# Mutating a minibinder against a PIN family toxin component

The target was a putative toxin-antitoxin system toxin component, PIN family, from an Omnitrophica bacterium.

Target sequence: MKILFDANVIISGFVSQGYSFDVIKDAASKHEVYCTEYLLKETQKSLSTKFPLSREAINSIINTVKKQFIEGKTANTVEKISRDPKDDQILADAVTNDIDIIITGDKDLLELKNYKGIKIIMPKDYWKL

Starting binder sequence: MSEGLSRRERRDEVFNEAGELALRELVEALREFFRELGREVPDEELRELIREIFGDDNPEFQEDAFESLKRRLAQ

Structure prediction before any mutation:
């Protein structure tokens, strides 16, 4: 399956090394996990602005995501679907890359449940696939 | 994870290593912050900080991060 994580799932997984991290590692082993330029930029931006982290620590995460995930395309045309432009971009990127599943903690995305055939699930629901 | 690693186990180690510096830096920053307060920090205050850092969109993430960071802070 083609899977796309949102930036907060990636950050939570790497920084806390908790449950979301187990999901990321299993998905990368068993499925096709994508990253996009937008996702990498949002992840890097959030790490640098929200956490007291060194550039080295941030780069270690970003470089590993780049290397271990499949690089997809950032969509150039974005429909306004939610109240958050970041959520609209992830939906557009998921369509552009033929993503089967978005894994997110964002309630606005989760309320959609399905967008153009793309399932939107919590990390805990990954194990039900 | 064993020595003589499988492909899955090698990838897991790459992911673990990539996040380890960030996790240690975050834990040390939290320890310093709490040390400067000069008091014990209730679980509710740690949860509020985690909510601000990780976002308030998913309580399951917040609880997972809370348990992981609380355990490491106790060390």
């Amino acid at each position: 399956m083609k899977i796309l994580f949102d930036a907060n799932v990636i950050i939570s997984g790497f920084v806390s090394q908790g449950y979301s991290f187990d999901v990321i590692k299993d998905a990368a082993s068993k499925h096709e996990v994508y990253c996009t330029e937008y996702l990498l930029k949002e992840t890097q931006k959030s790490l640098s602005t929200k956490f007291p982290l060194s550039r080295e620590a941030i780069n270690s995460i970003i470089n590993t995501v780049k290397k271990q995930f499949i690089e997809g395309k950032t969509a150039n045309t974005v429909e306004k679907i939610s109240r958050d432009p970041k959520d609209d971009q992830i939906l557009a990127d998921a369509v552009t890359n033929d993503i089967d599943i978005i894994i997110t903690g964002d309630k606005d995305l989760l309320e959609l449940k399905n967008y153009k055939g793309i399932k939107i699930i919590m990390p805990k629901d990954y194990w039900k696939l | 994870m064993s020595e003589g690693l499988s492909r899955r186990e090698r990838r897991d180690e790459v992911f673990n290593e990539a996040g380890e510096l960030a996790l240690r830096e975050l834990v040390e920053a939290l320890r310093e912050f709490f040390r400067e307060l000069g008091r014990e920090v209730p679980d509710e205050e740690l949860r509020e900080l985690i909510r601000e850092i990780f976002g308030d969109d998913n309580p399951e993430f917040q609880e997972d991060a809370f348990e992981s960071l609380k355990r490491r802070l106790a060390q």

All structures and changes in binding described here were predicted by computation, and none was measured.

Candidate 1. With R8H, G19F and D57G, the binder came out far behind the starting design in the prediction. In its first helix, H8 lacked the salt bridge that R8 had made with target D26. G19 had only grazed the target, whereas F19 pressed against target G13, F14, F21 and I61. The ring may have been too bulky, but its effect could not be separated from those of the lost charge pair and the loop mutation D57G.

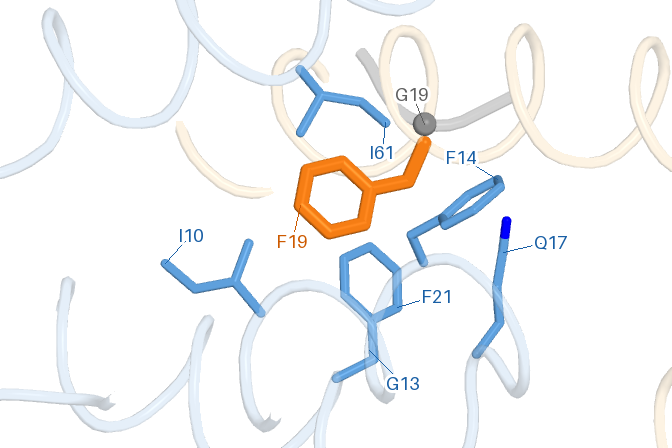
G19F is shown near target G13, F14, Q17, F21 and I61, with the old side chain gray, the new one orange and target residues blue. Dashes in these pictures mark polar contacts in a single prediction; a bond that most other predictions lack is treated as absent in the text.

Candidate 2. D57E finished about level with the running best, still the starting design. The longer acid brushed target N8 instead of G105 and K107, so this loop position kept its charge and remained only loosely engaged.

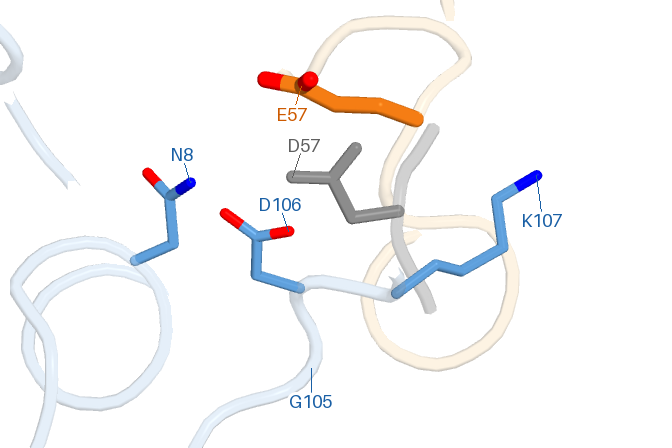
D57E is shown with target N8, G105, D106 and K107.

Candidate 3. The pair D57M and D64L was inferior by the score. M57 gained packing against target N8 and S12. In the binder's third helix, however, L64 gave up the aspartate's contact with target G18 and its hydrogen bond to the backbone of target Y19. A leucine side chain cannot accept that bond, which suggested a cause for the decline.

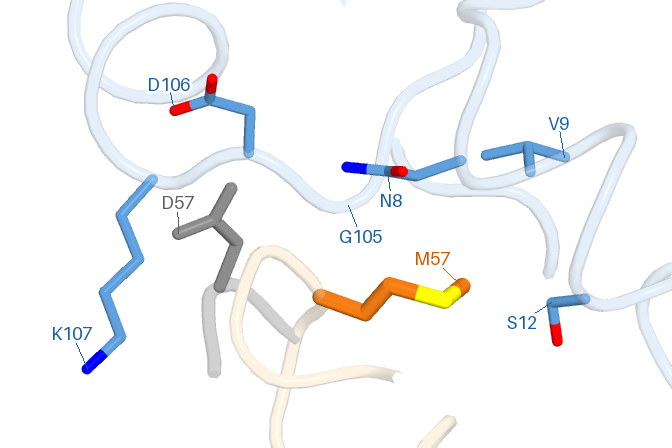
D57M is shown with target N8, V9, S12 and G105.

Candidate 4. R11W with E25K was predicted to destabilize the complex greatly. In the first helix, R11 had hydrogen-bonded to target Q68 and the backbone of A28, and E25 to both the side chain and backbone of target S54. The mutant could not be placed reliably on the target, so its contacts were unknown, but losing one or both polar anchors was a plausible cause.

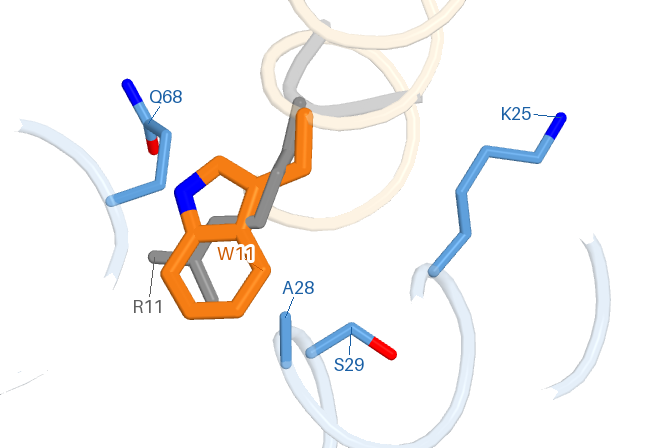
R11W is shown with target K25, A28, S29 and Q68.

Candidate 5. G4R and L21R left the prediction essentially unchanged. Binder position 4, in a loop, made no lasting contact either way. R21 lay against target E56 and A57 just as the leucine had, with no evident benefit from placing a positive charge near the glutamate.

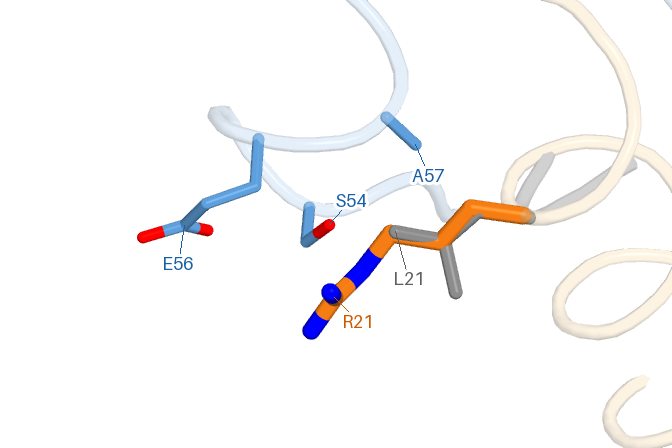
L21R is shown with target S54, E56 and A57.

Candidate 6. F15M roughly tied with the running best. From the first helix, methionine still reached target F14, F21, K25 and Q68, though it lost the ring's contacts with target A28, T64 and F69. A flexible hydrophobic side chain apparently covered enough of this patch.

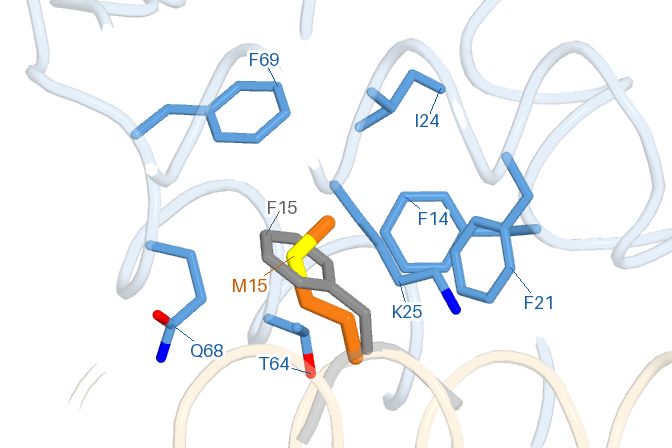
F15M is shown with target F14, F21, K25, T64, Q68 and F69.

Candidate 7. G19I was far inferior by the score. Isoleucine packed against target F14, Q17 and F21, where glycine had made little contact, while binder A18 lost target T64 and binder A22 lost target L53. Together with the G19F candidate, this suggested that the helix lay too close to the target to fit a large side chain here, even a hydrophobic one facing aromatic rings.

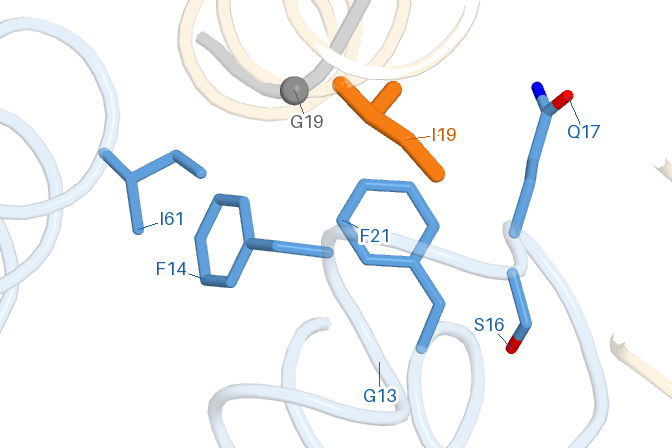
G19I is shown with target F14, Q17 and F21.

Candidate 8. Combining E25M, N58Y and A65Y put the binder far behind in the prediction. M25 rested on target S54 and A57 but lacked the glutamate's hydrogen bonds to S54. Y58 in the loop hardly met the target, and Y65 in the third helix gained a hydrogen bond to the backbone of target V15. The lost bonds were a likely liability, although no candidate changed E25 alone.

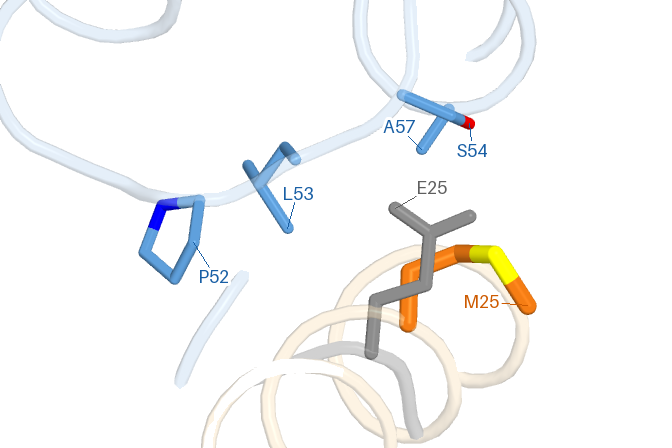
E25M is shown with target P52, L53, S54 and A57.

Candidate 9. For D12P, the prediction was a strongly destabilized complex. Packing against target K25 nearly vanished, binder R8 lost target D26 and S29, and binder R11 stopped packing against target A28. Proline lacks the backbone amide hydrogen that a helix relies on, so it probably distorted this stretch of the first helix.

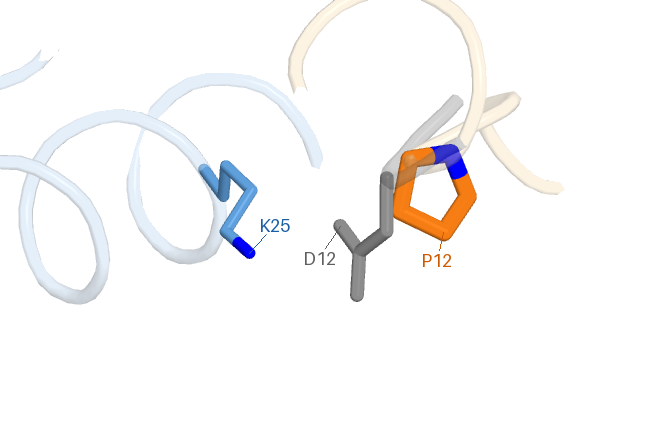
D12P is shown with target K25.

Candidate 10. On its own, D57G scored on a par with the running best. Glycine, like aspartate, only skimmed target G105. This tolerance pointed to R8H, G19F or both as the trouble in candidate 1.

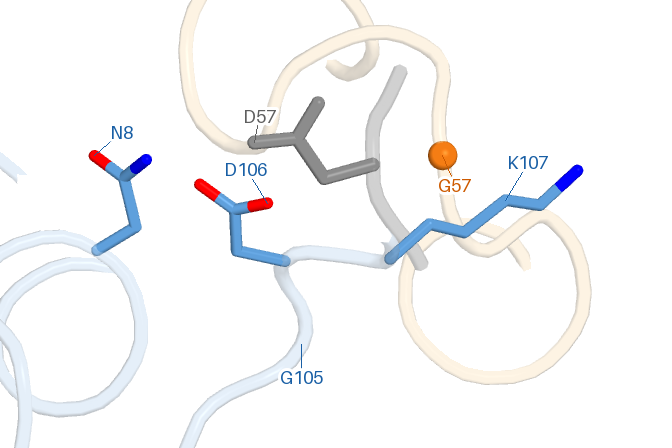
D57G is shown with target N8, G105, D106 and K107.

Candidate 11. E17R plus L23G came out neither ahead nor behind. Binder position 17 had little contact with the target before or after. Removing the leucine cost packing against target S16 and Q17, but A18 and A22, on the same binder helix, picked up target I61, perhaps in compensation.

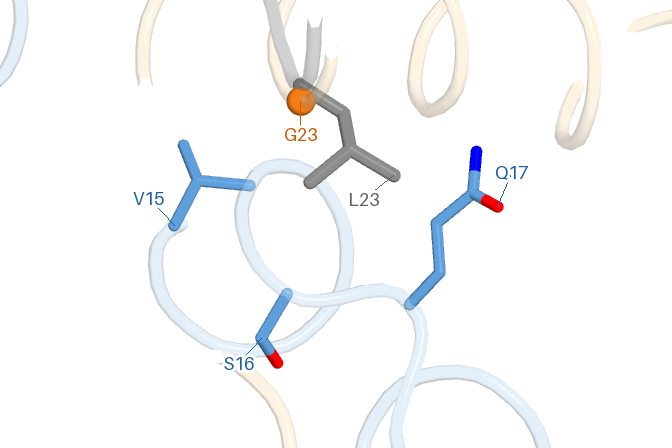
L23G is shown with target V15, S16 and Q17.

Candidate 12. D64L alone was predicted to destabilize the complex. As in candidate 3, leucine kept packing against target Y19 but lost the hydrogen bond to its backbone and the contact with target G18. The mutation was thus harmful by itself, probably because this spot needed a hydrogen-bond acceptor.

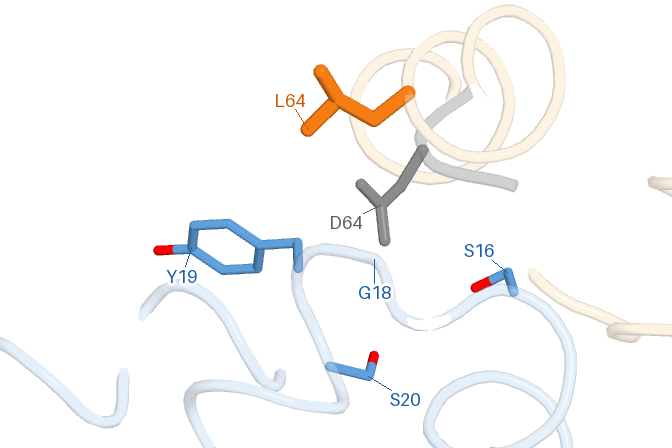
D64L is shown with target S16, G18, Y19 and S20.

Candidate 13. G19A and L69Y together came out ahead in the prediction, and both were carried forward in the new running best. A19 packed against target F14, Q17 and F21, the same residues that isoleucine had reached, presumably with less crowding. In the third helix, Y69 hydrogen-bonded to the backbone of target V15, where leucine had made no lasting contact. Binder E20 also gained a hydrogen bond to target Q17. Either mutation, or both, could have supplied the advantage.

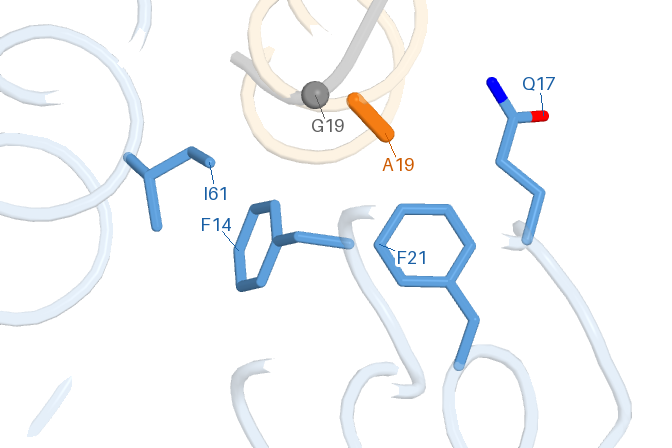
G19A is shown with target F14, Q17, F21 and I61.

Candidate 14. E60D was superior by the score and joined the running best. In the third helix, E60 had made a hydrogen bond and packing contact with target Y19 and a salt bridge with target K124, whereas the shorter aspartate scarcely reached K124. Binder N58 gained a hydrogen bond to the backbone of target G105, but the contacts did not clearly explain the improvement.

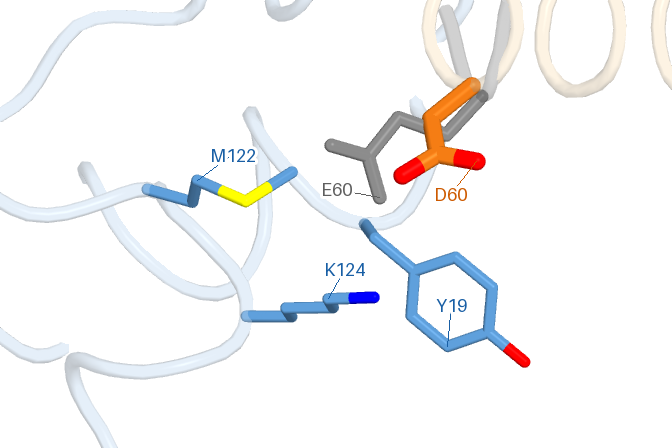
E60D is shown with target Y19, M122 and K124.

Candidate 15. The combination of F15N, E20K and R72G fell far behind the running best in the prediction. F15 had covered a largely hydrophobic patch including target F14, F21, I24 and F69, E20 had bonded to target Q17, and R72 had only brushed that glutamine. No dependable bound arrangement emerged for the mutant. Small, polar asparagine seemed a poor match for a patch that had accepted methionine, though the other mutations may have contributed.

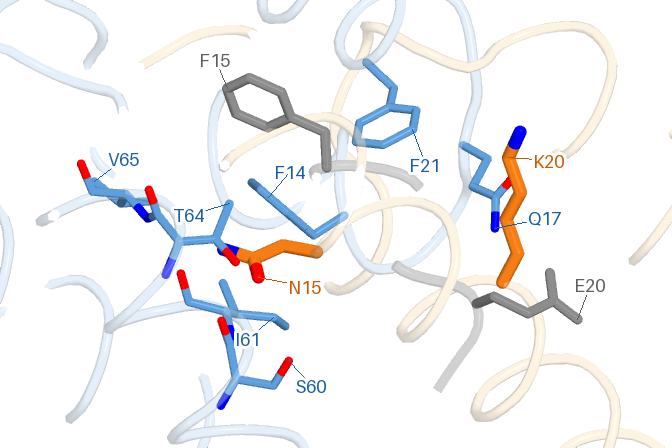
F15N and E20K are shown laid onto the earlier design's pose, with target F14, Q17, F21 and T64.

Candidate 16. R11K, D12L and F61L gave a far inferior score. K11 still contacted target A28 and Q68 but lost the hydrogen bond to Q68, and L12 kept the packing against target K25. In the third helix, F61 had lain against target N8, V9, S12, G105 and P123, whereas L61 reached just S12 and Y19. Binder N58 also lost its bond to target G105. Giving up the ring's packing with little in return may have mattered, but the cause was not isolated.

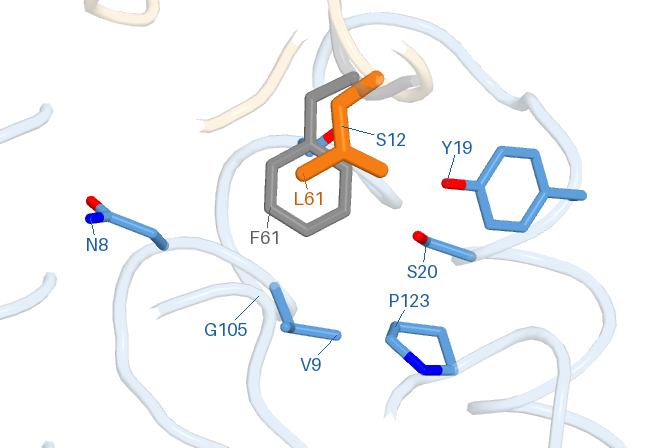
F61L is shown with target N8, V9, S12, Y19, G105 and P123.

Candidate 17. L37Y, I53M and F61D were predicted to stabilize the complex, and all three were kept. Binder position 37 still made no lasting contact, and M53 in the second helix packed against target F51 as isoleucine had. D61 traded the ring's broad packing for hydrogen bonds to the side chains of target S12 and S20 and the backbone of target Y19 and S20. Unlike leucine, a carboxylate can accept bonds from hydroxyls and backbone amides, making F61D the likeliest, though unproven, source of the gain.

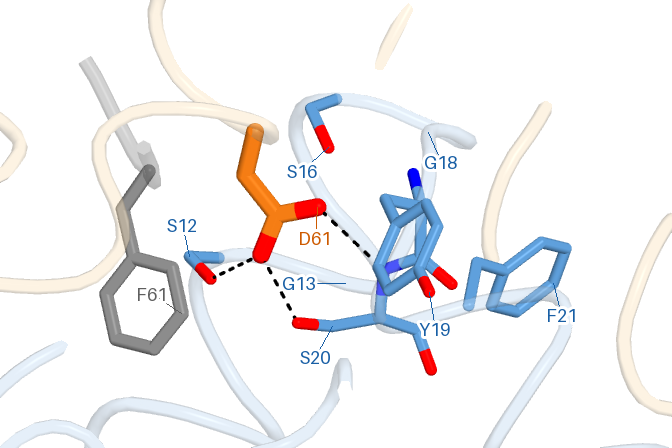
F61D is shown with target S12, G18, Y19 and S20.

Candidate 17 was the best design overall. Carrying G19A, L37Y, I53M, E60D, F61D and L69Y, it came out far ahead of the starting design, with a confidently predicted interface.

Final binder sequence: MSEGLSRRERRDEVFNEAAELALRELVEALREFFREYGREVPDEELRELIREMFGDDNPDDQEDAFESYKRRLAQ

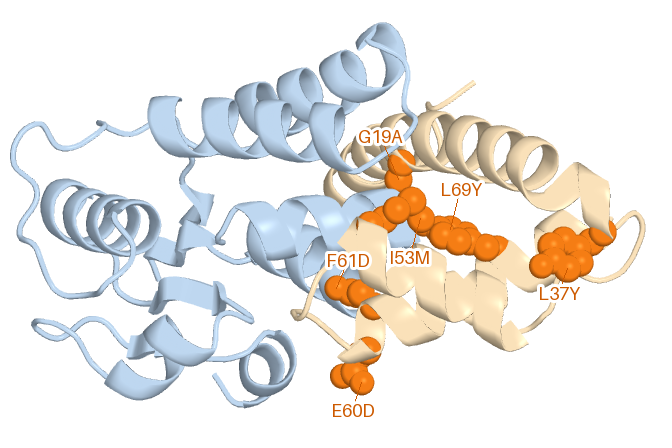
The whole final complex is shown with the target pale blue, the binder pale orange and the side chains that differ from the start as orange spheres.

Along the binder's first helix, the predictions favored a sizable hydrophobic residue at position 15, phenylalanine or methionine, against target F14 and F21. They favored a small residue at 19, with alanine in the best design. Flanking these, the best design retained binder R8 for target D26, R11 for target Q68 and E25 for target S54. Candidates that replaced any of those three fared much worse, though always with other mutations present.

Along the third helix, the predictions favored polar side chains: aspartate at 61 for target S12, Y19 and S20, aspartate at 64 for the target Y19 backbone, and possibly tyrosine at 69 for the target V15 backbone. Aspartate was also preferred to glutamate at 60, where it paired with target K124 in the final model. Binder positions 21, 23 and 57 tolerated change. The predictions argued against bulk at 19, proline at 12, leucine at 64 and, less certainly, a small polar residue at 15.